# A nanobody against a Leptolyngbyaceae UPF0235 protein

A tyrosine on one strand of UPF0235 protein H7Z11_02255, from Leptolyngbyaceae, offers a binder both an aromatic face and a hydroxyl. The binder here is a 121-residue nanobody, numbered sequentially along its chain. All structures and outcomes are computed, and none has been confirmed by experiment.

Target sequence: MSILSVKVKPNARQQAMLYEDDGSLTVQLKASPVDGKANQELIQLLAEAFDVPKASVRIKTGSASKLKRIEIDR

Starting nanobody: QVQLVESGGRLVQTGGSLRLSCAASGDTFDIVLTGWFRQAPGKEREFVAAISRSGGTTYYADSVAGRFTISRDNAKNTVALQMNSLKPEDTAIYYCAALALPRDSELYPYWGQGTQVTVSS

This is the structural model for those sequences.
């Protein structure tokens, strides 16, 4: 089980993943943060990028914030 | 351990095209994302493009969208960046990077040594 910290930028024109020397991750999403749409897009994007089922990707903390802790069950 | 080796950087004219390649070797099993960053003199390193392990999903910085294309050849364990319509602003050292997510660990980045791209007027 792996845990990662993700900073989310919703309402973007393009999806993007930005990572730094230390492995921290910033994710741009097209969806608005309303009605959990950004969270749904985030889960799908991470599942595709990391080649895991969507069920393996869970938001552990920060569902309503731009700074989220994500659990990935590998 | 993972080693990344970039190739293809050179001098080109404005409007020209260039293809960069990144070869990965070693324990590549845990790599989930491979991509390109660039750094011009006096500026911070910035994201350019990335591709998922499967190759089904690609990501681009706004400044290069529509001009650059990232692709993956899993049989050769390489990732390429096709750069079209080059501008002087694209002049930078281009770094290949791979992001690993090992079991029970945090994300861990691997970096190549960089390849110089220079776009002249």

Initially, the binder's Leu33, Phe37 and Leu99 lie against that tyrosine, Tyr19. CDR2 meets the target helix carrying Leu45, Glu48, Ala49 and Phe50, while CDR3 reaches both ends of the target chain. Each candidate is built on and compared with the reference, the best design so far.

## The CDR3 and CDR2 contacts

What do L101I and P109Y do in CDR3? Predicted binding is reduced. In the reference, Leu101 nestles among the target's Ser2, Phe50, Ile72 and Arg74, and Pro109 rests on its Gly23. Isoleucine branches nearer the backbone and tyrosine is much bulkier than proline, so either might fit poorly, but the candidate cannot be placed reliably enough to tell.

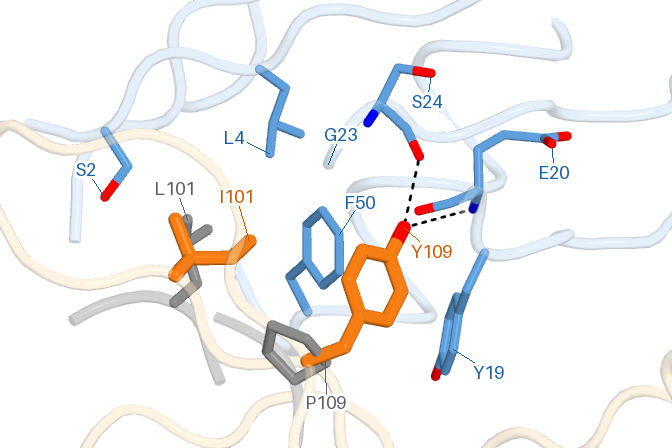
L101I and P109Y with target Ser2, Tyr19, Gly23 and Phe50; close-ups show old side chains gray, new ones orange and target residues blue. The close-ups each come from a single predicted structure, whose polar contacts are dashed; the description keeps to bonds found in a majority of the models.

How do T57H and Y59F fare in CDR2? This candidate is more likely to bind, by the model, and becomes the reference. Thr57 only grazed the target's Glu48, whereas the longer His57 lies against it and forms a hydrogen bond. Phe59 keeps the tyrosine's contacts with target Met17 and Leu45 and adds Ala16. A plain ring may suit that nonpolar patch, though either mutation could supply the gain.

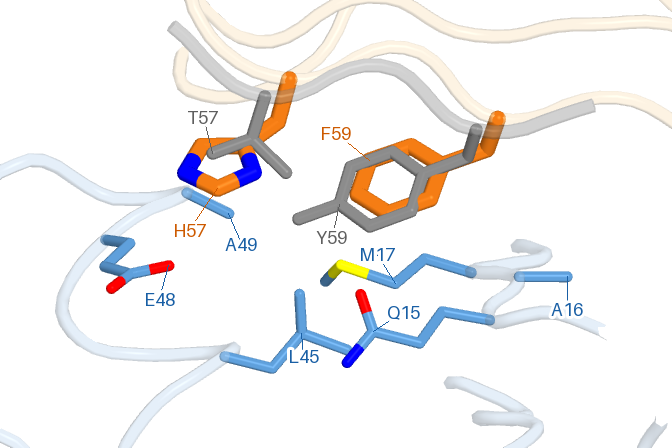
Y59F and T57H with target Ala16, Met17, Leu45 and Glu48.

What follows from D30Q, L101Q, R103E and D104Y? The candidate is inferior by the score and has no dependable pose. Glutamine puts a polar amide where Leu101 met the target's Leu4 and Phe50, which could be costly. The mutations also replace Arg103 and Asp104, hydrogen-bonded to the target backbone at Arg74 and Met1 respectively, and the peripheral Asp30, so the cause stays open.

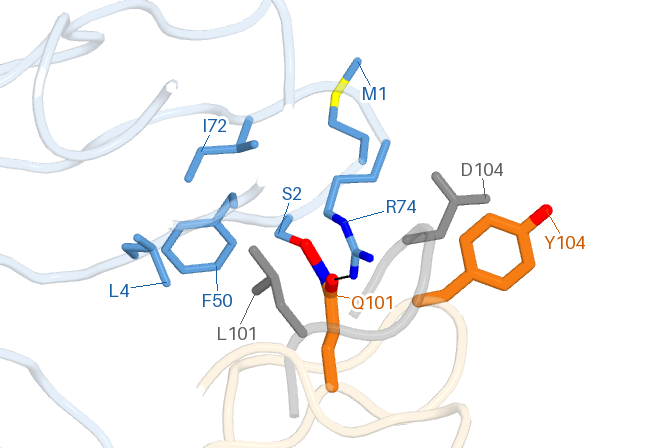
L101Q and D104Y with target Met1, Ser2, Leu4 and Phe50.

## The face between Tyr19 and the helix

What about L33H in CDR1 with R103Q in CDR3? Predicted binding is much stronger, and both mutations enter the reference. Leu33 touched only the target's Met17. His33 fits against Tyr19, Ala49 and Phe50, hydrogen-bonding to Tyr19 and the Ala49 backbone. Gln103 gives up arginine's hydrogen bond but removes a positive charge beside target Arg74. A ring with polar atoms and reduced repulsion are both plausible contributors.

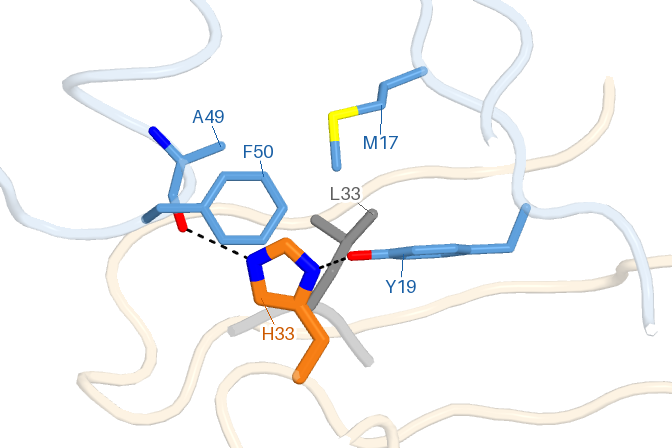
L33H with target Met17, Tyr19, Ala49 and Phe50.

How does the design respond to S52F and Y108S? It is far less likely to bind, by the model. Ser52 only brushed the target's Ala49, while Phe52 spreads across Met17, Leu45, Glu48 and Ala49, and the binder's His33 loses Ala49 and Phe50. Neither residue at 108 holds a steady target contact. Tyr108 might support the loop's shape, but the contacts leave the drop unexplained.

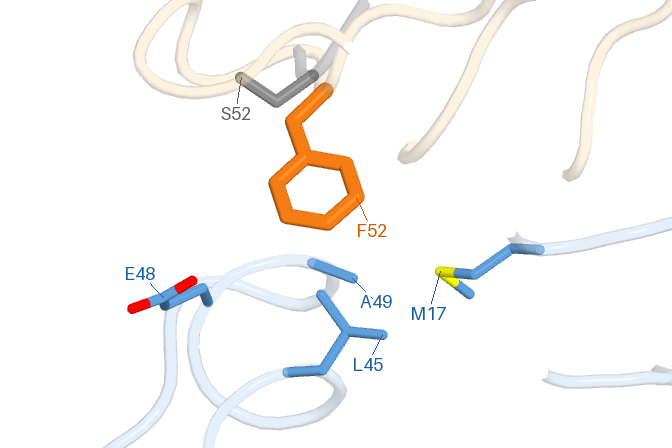
S52F with target Met17, Leu45, Glu48 and Ala49, the old binder overlaid on the new pose.

## CDR3 and the target's strands

Where do S54K and P109A lead? Predicted binding is sharply reduced. In CDR2, Lys54 turns a glancing contact with the target's Asp51 into packing and a backbone hydrogen bond. In CDR3, Ala109 leaves proline's place on target Asp22 and just reaches Tyr19. The binder's Leu107 loses target Leu4, and its Arg53 approaches the like-charged Arg74. These shifts may outweigh the gains, though neither mutation can be singled out.

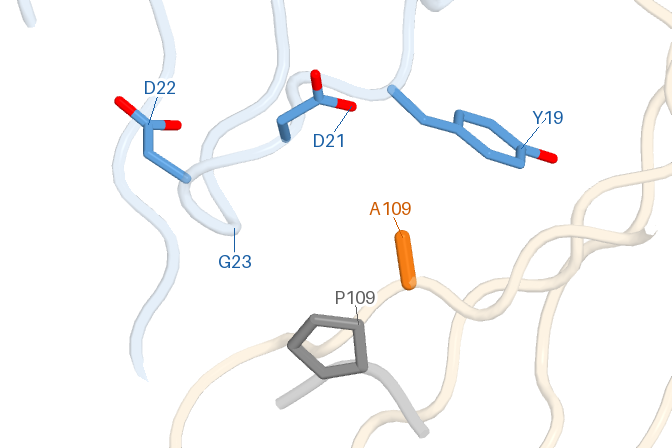
P109A with target Tyr19, Asp21, Asp22 and Gly23.

What happens with Q103H and L107W? Predicted binding is weaker. Position 103 scarcely meets the target with either residue. Trp107 keeps the backbone pairing with target Ile3 and its contact with Leu4, but trades Tyr19 and Phe50 for Ser5, Ser24 and hydrogen bonds to the Asp22 and Gly23 backbone. The binder's Leu101 also loses Leu4, suggesting that the large ring disturbs the nonpolar packing.

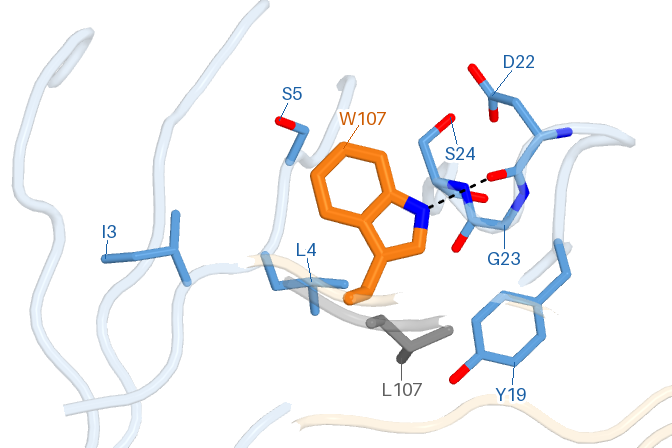
L107W with target Ile3, Leu4, Tyr19, Asp22 and Gly23.

What comes of D30Q, L99Y, L101Y and D104V? This candidate is far inferior by the score, and its position on the target is uncertain. Tyrosines replace the leucines that lay on the target's Tyr19 and on its Leu4 and Phe50, perhaps crowding those surfaces. Valine also lacks the carboxylate with which Asp104 held the target's Met1 backbone. Asp30 had little contact to lose.

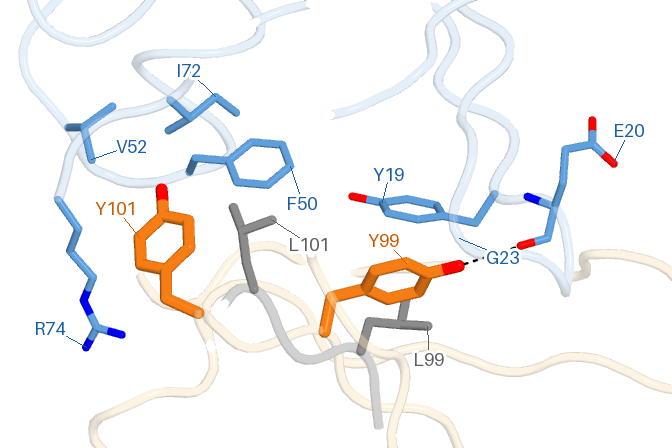
L101Y and L99Y with target Tyr19, Phe50, Ile72 and Arg74.

And V32M paired with D104V? Predicted binding is much weaker. In CDR1, Met32 sits on the target's Phe50 as valine did. Val104 loses both kinds of hydrogen bond to target Met1, through side chain and backbone, and the binder's Ser105 stops pairing with Ile3. CDR3 appears to loosen from the start of the target chain, despite a new salt bridge from binder Asp30 to Arg74.

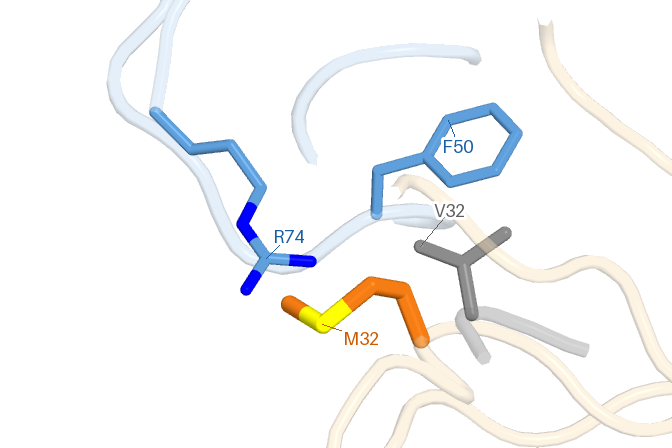
V32M with target Phe50 and Arg74.

## CDR2 and the CDR3 backbone

How do S52T, S54N, F59V and P102G perform together? The model makes binding far less likely. Thr52 settles on the target's Ala49, but Asn54 has no lasting contact, and the short Val59 loses the ring's hold on Met17 and Ala49. Flexible Gly102 drops proline's backbone hydrogen bond to target Ser2, and neighbouring Leu101 loses its packing. Both loops seem to lose their footing.

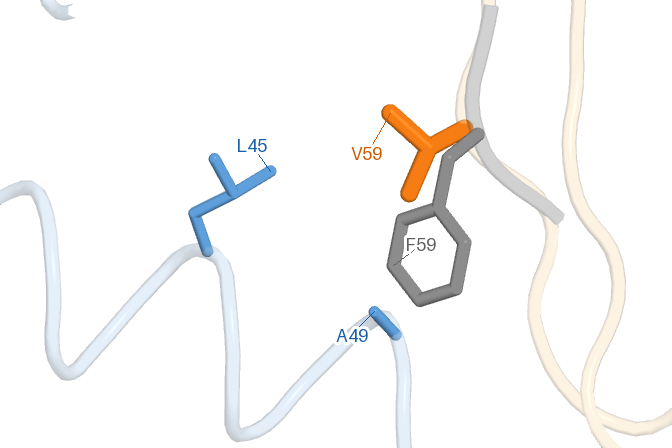
F59V with target Leu45 and Ala49, the old binder overlaid on the new pose.

What is the effect of S105P and P109T? Predicted binding falls steeply, and no trustworthy pose emerges. Ser105 paired backbone to backbone with the target's Ile3. Proline has no amide hydrogen and restricts the chain, so it could disrupt that pairing. Threonine also replaces the proline resting on target Asp22 and may share the blame.

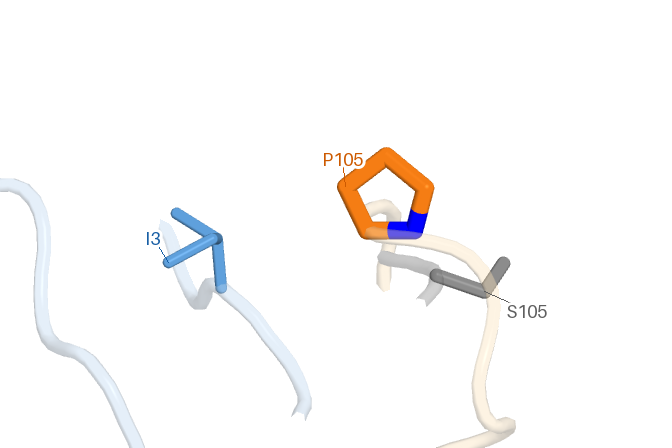
S105P with target Ile3.

How does a candidate with H57V and E106V compare? It is markedly inferior by the score. Val57 still touches the target's Glu48, but loses histidine's hydrogen bond to that residue's backbone and its contact with Ala49. Val106 hardly reaches target Ile3, where glutamate packed. Histidine's reach and polarity probably matter at the helix, although this pair cannot separate the two effects.

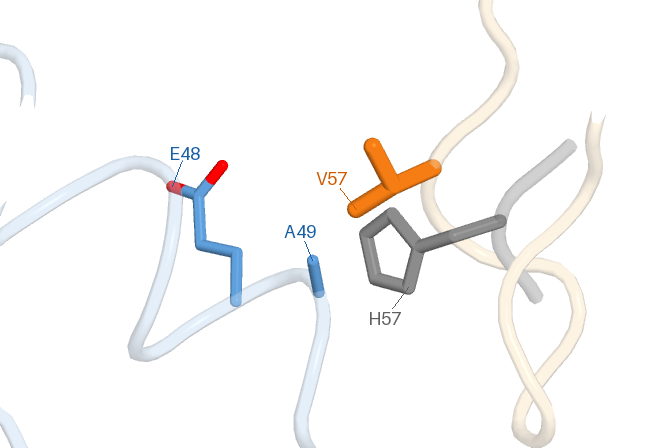
H57V with target Glu48 and Ala49.

What do L101I, D104E, E106P and P109K bring? Predicted binding is greatly reduced, with no reliable placement. These CDR3 mutations replace residues that touched the target's Phe50, Met1, Ile3 and Asp22, respectively. Even isoleucine and glutamate alter branching or reach, and proline constrains the loop. Every candidate that replaces Leu101 lacks a dependable pose, though each carries other mutations.

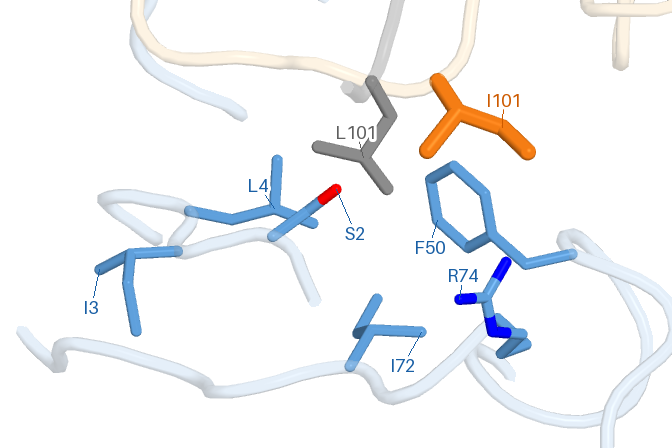
L101I with target Ser2, Leu4, Phe50 and Arg74.

## Around Ala49 and Phe50

What results from V32Y and H33F in CDR1? The candidate is much less likely to bind, by the model. Tyr32 stays on the target's Phe50 and adds a hydrogen bond to Arg74. Phe33 keeps Ala49 and Phe50 and gains Met17, but leaves Tyr19 and cannot form histidine's side-chain hydrogen bonds. Position 33 may prefer a smaller, polar ring, or the two adjacent aromatics may fit badly together.

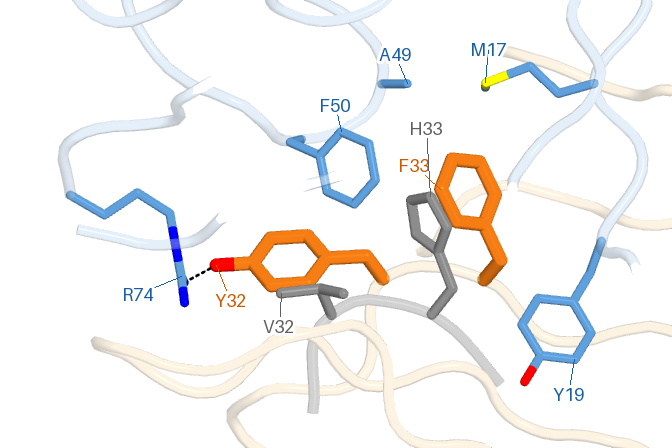
H33F and V32Y with target Tyr19, Ala49, Phe50 and Arg74.

How about F59W with L107H? Predicted binding is far weaker. Trp59 leaves the target's Met17, lies along the helix and hydrogen-bonds to Gln15. His107, like tryptophan before it, exchanges target Tyr19 and Phe50 for polar contacts. The binder's His33 loses Tyr19, and its Leu101 loses Leu4 and Phe50. The added hydrogen bonds apparently fail to repay the lost packing.

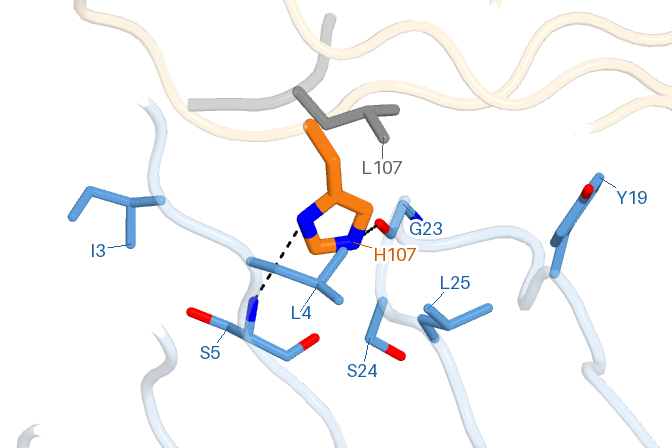
L107H with target Leu4, Ser5, Tyr19 and Gly23.

What happens when V32F, S52F, E106S and P109A are combined? Predicted binding is improved, making this the reference. Phe32 offers the target's Phe50 an aromatic partner, and Phe52 covers Met17, Leu45, Glu48 and Ala49. Ser106 lets go of target Ile3, while Ala109 moves from Asp22 onto Tyr19. The binder's His57 gains hydrogen bonds to Gln15 and Glu48, and its His33 again loses Ala49 and Phe50. S52F and P109A each appeared in a much poorer candidate, so their value may depend on the accompanying mutations.

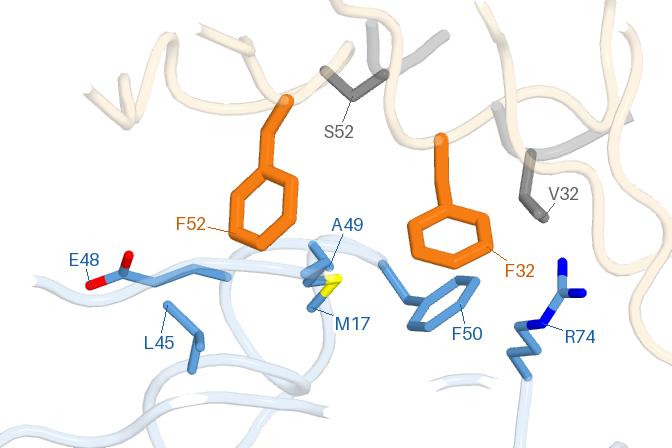
S52F and V32F with target Met17, Leu45, Ala49 and Phe50.

## The whole interface

That candidate is the best overall, with a confidently modelled interface and predicted binding far stronger than at the start. It carries V32F, L33H, S52F, T57H, Y59F, R103Q, E106S and P109A.

Final nanobody: QVQLVESGGRLVQTGGSLRLSCAASGDTFDIFHTGWFRQAPGKEREFVAAIFRSGGHTFYADSVAGRFTISRDNAKNTVALQMNSLKPEDTAIYYCAALALPQDSSLYAYWGQGTQVTVSS

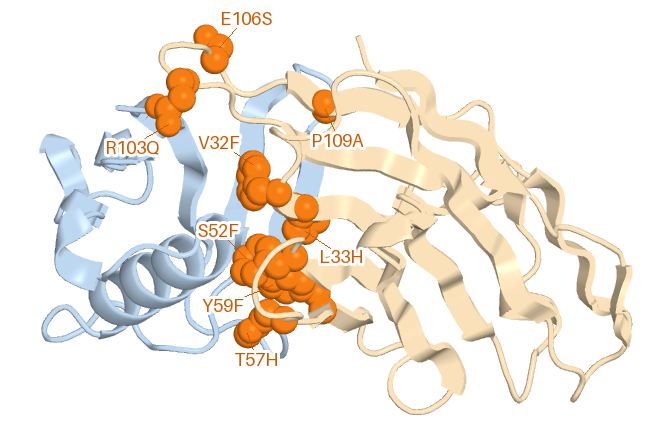
The final complex, with the target pale blue, the binder pale orange and side chains that differ from the start as orange spheres.

The predictions favor nonpolar cover for the target's exposed hydrophobic residues: binder Phe32 and Leu101 on Phe50, Leu101 and Leu107 on Leu4, and Leu99, Ala109 and Trp111 on Tyr19. Phe52 and Phe59 cover the patch running from target Ala16 and Met17 to the helix. Histidine is favored at binder position 33, although it ends up on Met17 without its earlier hydrogen bonds.

Around this packing, the favored design places His57 between target Gln15 and Glu48, Asp104 against the Met1 backbone and neutral Gln103 beside Arg74. Its framework Arg45 and Asp62 form salt bridges with target Asp21 and Arg13.

Since mutations always come in groups, the cautions are tentative. The predictions disfavor replacing the binder's Leu101 or Asp104, putting proline at 105, shrinking 57 or 59 to valine, and exchanging Leu107 for a ring that gains hydrogen bonds at the expense of nonpolar packing.